# Mutating an antibody Fv against a bAvd-like protein

The target is a bacterial bAvd-like domain-containing protein: MSELPIIQRTHDLIKWYVPILNKLPRDHKFMLGDRIVSALYDLLEGLVRARYSRDKLDLLQSLNAQLSVLRHQTRLLLDFELISSKRFQFANQHLDAIGSELGGWIKRQQTFRPVEAA

The starting Fv, with heavy (HC) and light (LC) chains each numbered sequentially: VH: EVQLVESGGGLVQPGGSLRLSCAASGFTFSDYDMNWVRQAPGKGLEWVGQINTKSDSGTTHYAESVKGRFTISRDDSKNSLYLQMNSLKTEDTAVYYCARANFFASYSFDYWGQGTTVTVSS VL: DIVMTQTPLSLSVTPGQPASISCKSSQSLLNSEGIDYLNWVLQKPGQSPQRLIYEADIRSSGVPDRFSGSGSGTDFTLKISRVEAEDVGVYYCMQNRDLYTFGQGTKLEIK

All structures, and all effects of mutations on binding, are computed rather than measured.

1. We begin with HC F104M, LC Y54K and LC E55T. HC Phe104 rests against target Leu24, Pro25 and Leu82, LC Glu55 hydrogen-bonds to target Ser84 and, through its backbone, Lys86, and framework LC Tyr54 has no stable contact. Computed binding goes down sharply. The variant cannot be placed reliably on the target, so contacts cannot explain the loss.

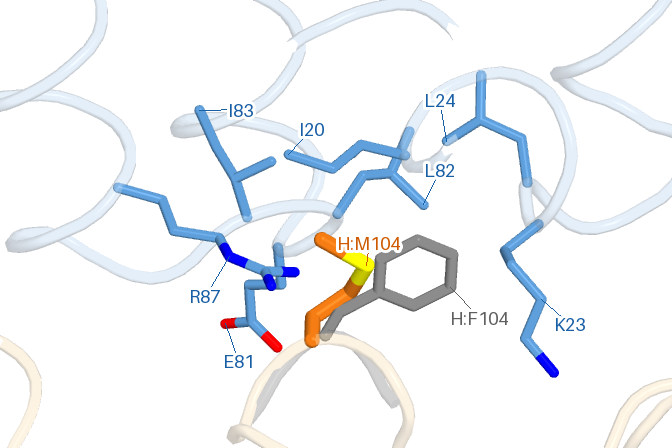
HC F104M overlaid on the parent's pose near target Leu24 and Leu82, with the old side chain gray, the new one orange and target residues blue. In every panel, a dashed line is a polar contact in that particular model; the text follows the consensus of the predictions, so the two can differ.

2. HC F104M returns, now with HC S30D and T53R. HC Ser30 only grazes target Arg26, as HC Thr53 does target Lys23. The variant is predicted to bind better and becomes the parent. HC Asp30 forms a salt bridge with Arg26, while HC Arg53 lies along Lys23 and hydrogen-bonds to its backbone. Lys23 also gains a hydrogen bond from HC Tyr107 but loses its packing with HC Asp56. HC Met104 keeps target Pro25 and Leu82 but loses Leu24, so the new polar contacts probably supply the gain.

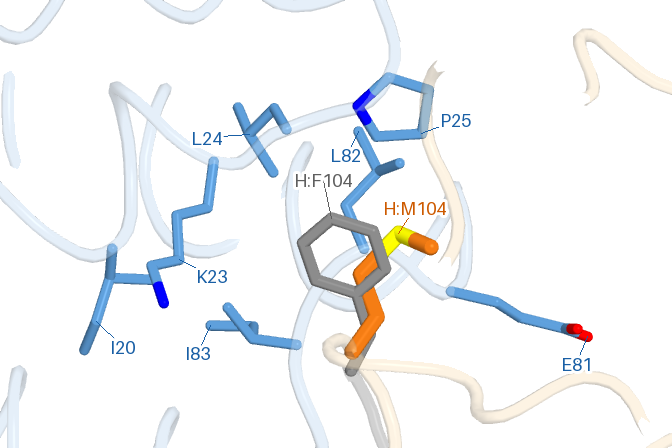
HC F104M beside target Leu24, Pro25 and Leu82.

3. HC F103Q replaces a ring lying against target Ile20 and Lys23, and LC E55S shortens the partner of target Ser84. This pair comes out far behind in the prediction. No dependable pose emerges, though losing both hydrophobic packing and a hydrogen bond is a plausible cause.

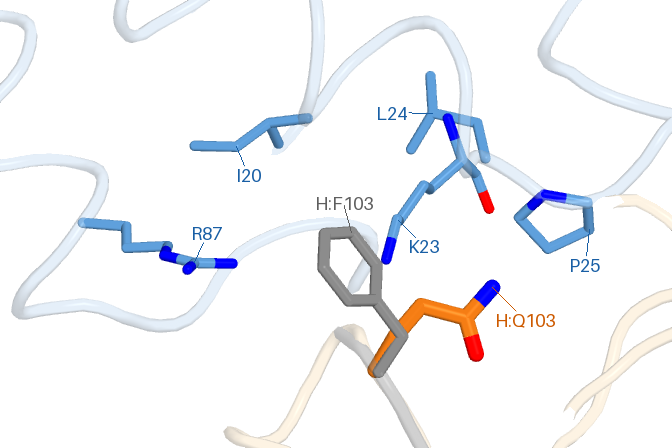
HC F103Q overlaid on the parent's pose near target Ile20 and Lys23.

4. Next come HC R53W, HC F103Y and LC I58Y. Both old HC residues touch target Lys23, Phe103 also meets target Ile20, and LC Ile58 leans on target Lys86. The predicted effect is strongly negative. The binding geometry is uncertain, but the bulkier aromatics may not fit.

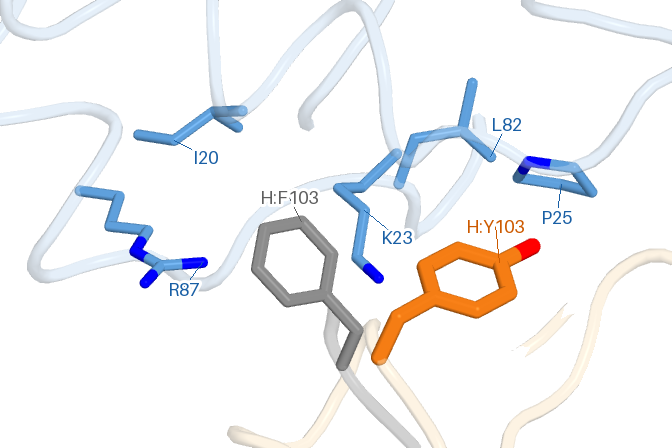
HC F103Y with target Ile20, Lys23 and Pro25.

5. This step combines HC R53T and F103Q, both at contacts with target Lys23, with LC E33V. LC Glu33 hydrogen-bonds to target Trp16, packs against Trp16 and Phe90, and pairs with Arg87. The variant is far inferior by the score. Without a trustworthy pose, we can only suspect that too many contacts go at once.

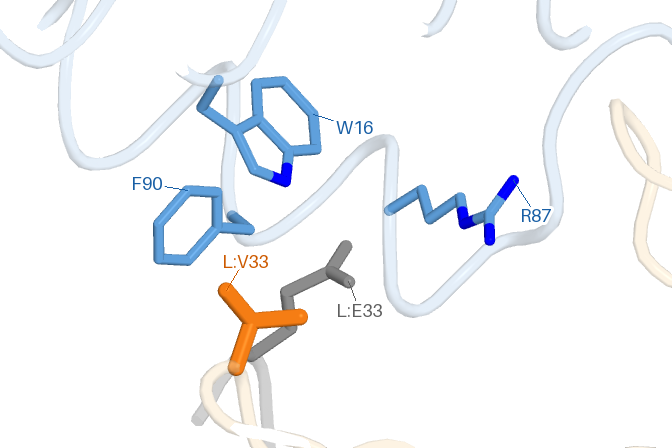
LC E33V with target Trp16, Arg87 and Phe90.

6. The mutations are HC D30E, HC M104Y and LC E33I. The old residues engage, respectively, target Arg26, target Pro25 and Leu82, and the target's Trp16, Arg87 and Phe90 cluster. Computed binding goes down. HC Glu30 keeps the salt bridge but not the packing, and HC Tyr104 meets target Glu81 and Leu82. LC Ile33 still touches both aromatics but cannot make glutamate's hydrogen bond or salt bridge. That loss may outweigh new contacts to target Arg87 from HC Ser106, LC Ile35 and LC Glu55.

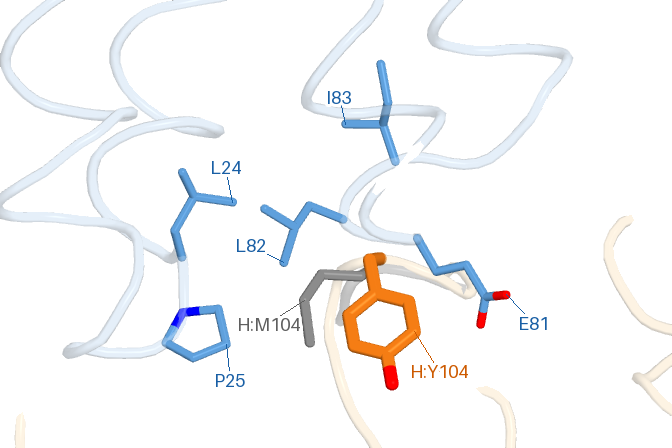
HC M104Y near target Pro25, Glu81 and Leu82.

7. HC T28R and N52K change a threonine that just brushes target Arg26 and an asparagine with no lasting contact. The variant comes out ahead in the prediction, and both mutations carry forward. HC Arg28 forms a salt bridge with target Asp27, despite sitting near the positive Arg26. HC Lys52 finds no partner, so the bridge is the likelier explanation, although neither mutation is tested alone.

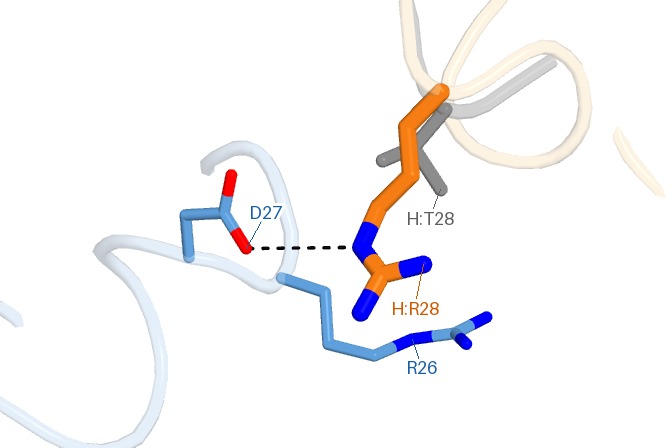
HC T28R beside target Arg26 and Asp27.

8. Here HC M104Y accompanies LC E33Q and E55D. In the parent, HC Met104 covers target Pro25 and Leu82, LC Glu33 holds target Trp16 and Arg87, and LC Glu55 reaches target Ser84. The variant is predicted to bind much worse. It has no reliable pose, but the conservative LC mutations could matter, since one removes a charge and the other shortens a side chain.

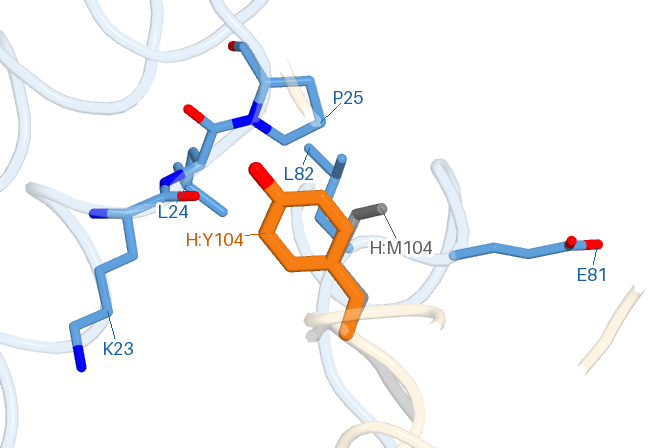
HC M104Y overlaid on the parent's pose near target Pro25, Glu81 and Leu82.

9. LC E55D, at the contact with target Ser84, now joins HC R28H and R53M. These arginines bond to target Asp27 and the Lys23 backbone, respectively. Computed binding goes down steeply. The complex is too uncertain to read, though all three polar interactions could be weakened or lost.

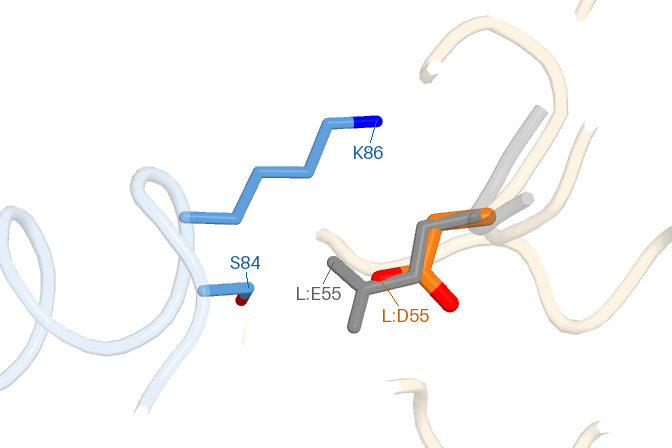
LC E55D with target Ser84 and Lys86.

10. This step makes HC D31N, F103V and Y107H. HC Asp31 touches target Pro25 and hydrogen-bonds to the Arg26 backbone, HC Phe103 covers target Ile20 and Lys23, and HC Tyr107 now only skims that lysine. By the score, the result is far inferior. HC Asn31 preserves the aspartate's contacts, whereas HC Val103 and His107 make no consistent ones. The likeliest cause is that valine is too short to replace the ring.

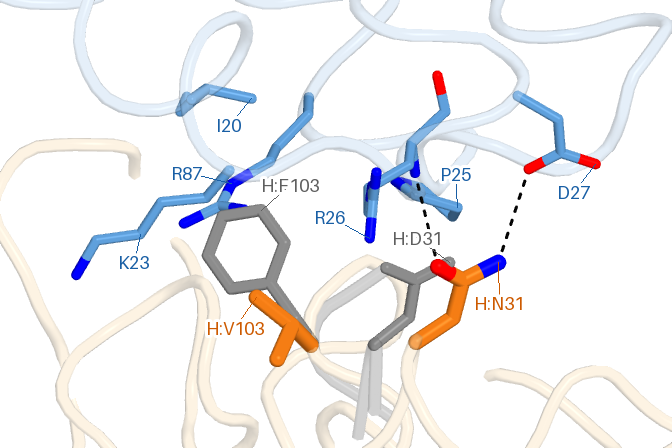
HC D31N and F103V near target Ile20, Lys23, Pro25 and Arg26.

11. HC K54E alters a residue with no regular target contact, and LC I58E one that rests on target Lys86. The predicted effect is negative. LC Glu58 does form a salt bridge with Lys86, while HC Glu54 stays unengaged. An exposed ion pair may be worth less here than nonpolar packing against the lysine, although the HC charge reversal could also contribute.

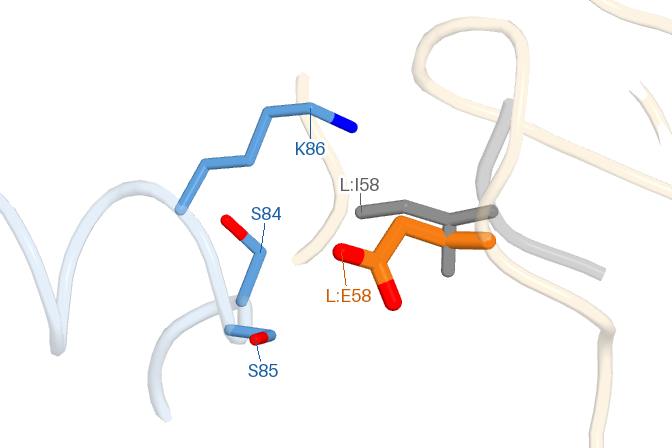
LC I58E beside target Ser84, Ser85 and Lys86.

12. Now HC M104Y comes with HC N102V and LC S32Y. Of the old residues, only HC Met104 holds the target, at Pro25 and Leu82. Computed binding goes up, making this the parent. HC Tyr104 packs against target Glu81, Leu82 and Ile83 and makes a backbone-to-backbone hydrogen bond with Ser84. LC Tyr32 settles on target Trp16 and Phe90, while HC Val102 has no stable partner. Both tyrosines plausibly help by burying more surface. HC Tyr104 also appeared in steps 6 and 8, so any benefit seems to depend on context, perhaps on keeping LC Glu33.

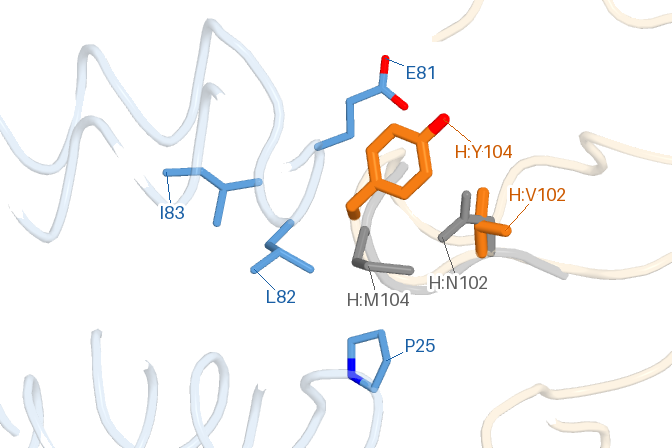
HC M104Y and N102V near target Glu81, Leu82 and Ile83.

13. HC K54E and LC I58E are repeated with HC Y104M. HC Lys54 is unengaged, LC Ile58 contacts target Lys86, and HC Tyr104 spans target Glu81 to Ser84. The variant falls far behind in the prediction. HC Met104 retains only target Leu82 and Ile83, LC Glu58 scarcely reaches target Ser85 and Lys86, and HC Glu54 remains free. Added packing between HC Asp31 and target Arg26 apparently cannot offset these losses.

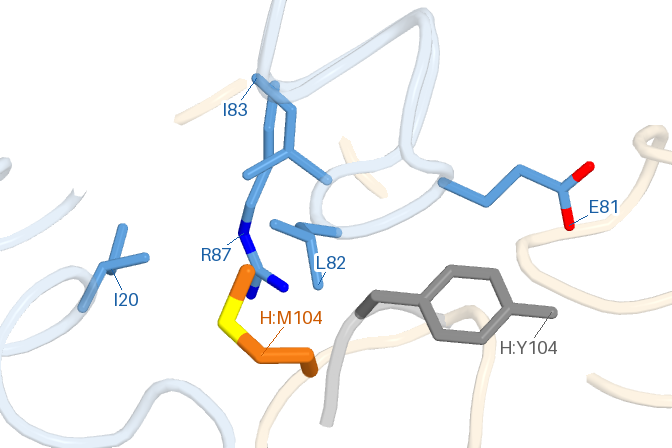
HC Y104M with target Glu81, Leu82 and Ile83.

14. HC Y104M and LC I58E alter those same contacts, this time leaving HC Lys54 alone. Again the variant is predicted to bind much worse, so the loss does not require HC K54E. HC Met104 moves onto target Ile20, Leu24 and Leu82, with a backbone hydrogen bond to Arg87, while HC Phe103 loses target Ile20. LC Glu58 hydrogen-bonds to target Ser85, and HC Tyr107 to the target Glu81 backbone. These seem poor substitutes for the parent's packing.

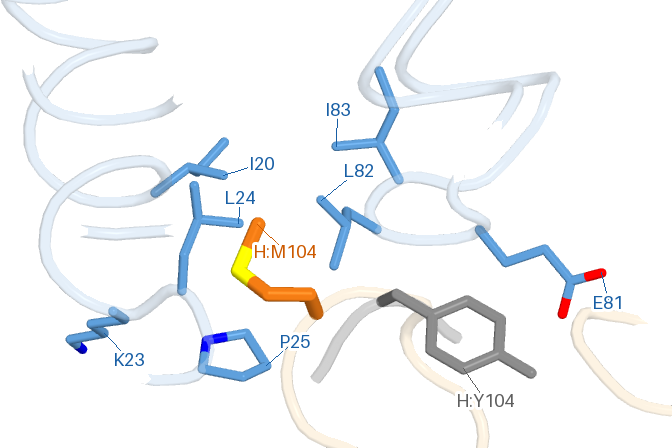
HC Y104M with target Ile20, Leu24 and Leu82.

15. This step brings HC R28V, HC D31G and LC Y32R. HC Arg28 now lies against target Arg26, HC Asp31 has added a salt bridge with that arginine to its earlier contacts, and LC Tyr32 covers target Trp16 and Phe90. The predicted effect is strongly negative. HC Val28 hardly reaches Arg26, HC Gly31 and LC Arg32 make no lasting contact, and LC Glu33 stops packing against target Arg87. Thinning two patches together probably explains the drop.

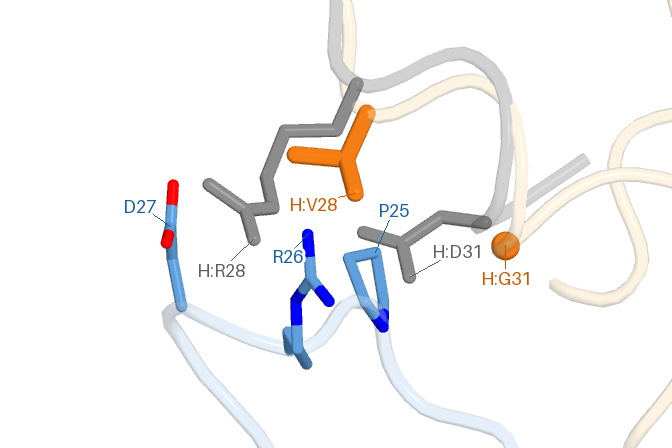
HC R28V and D31G near target Pro25, Arg26 and Asp27.

The best design is that of step 12, predicted to bind far better than the start and with a confidently modelled interface. It carries HC T28R, S30D, N52K, T53R, N102V and F104Y, plus LC S32Y: VH: EVQLVESGGGLVQPGGSLRLSCAASGFRFDDYDMNWVRQAPGKGLEWVGQIKRKSDSGTTHYAESVKGRFTISRDDSKNSLYLQMNSLKTEDTAVYYCARAVFYASYSFDYWGQGTTVTVSS VL: DIVMTQTPLSLSVTPGQPASISCKSSQSLLNYEGIDYLNWVLQKPGQSPQRLIYEADIRSSGVPDRFSGSGSGTDFTLKISRVEAEDVGVYYCMQNRDLYTFGQGTKLEIK

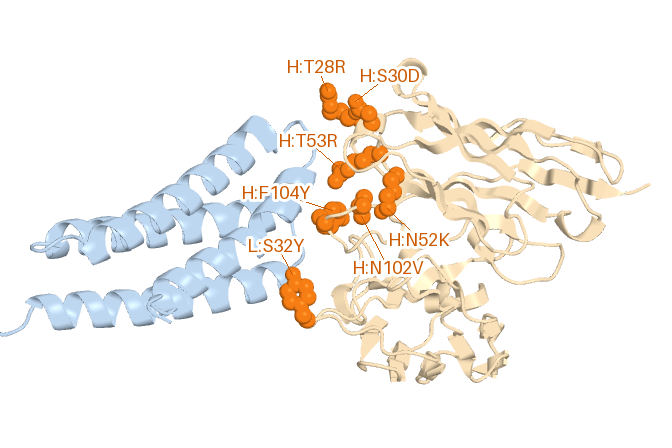
The final complex, with the target pale blue, the binder pale orange and side chains that differ from the start as orange spheres.

The predictions favor aromatic packing supported by well-placed polar groups. That means phenylalanine at HC 103 against target Ile20 and Lys23, tyrosine at HC 104 along target Glu81 to Ser84, and tyrosine at LC 32 on target Trp16 and Phe90. Acidic side chains suit several basic target residues: HC Asp30 and Asp31 for Arg26, LC Glu33 for Arg87, and LC Asp57 for Lys86. HC Arg53 and LC Glu55 add hydrogen bonds to the target's Lys23 backbone and Ser84, respectively, while LC Ile35 and Ile58 provide nonpolar packing against target Lys86.

The predictions disfavor replacing HC Phe103, neutralizing LC Glu33, shortening LC Glu55, or trading LC Ile58 for an acid merely because a lysine is nearby. Since mutations always came in groups, these single-position preferences remain inferences.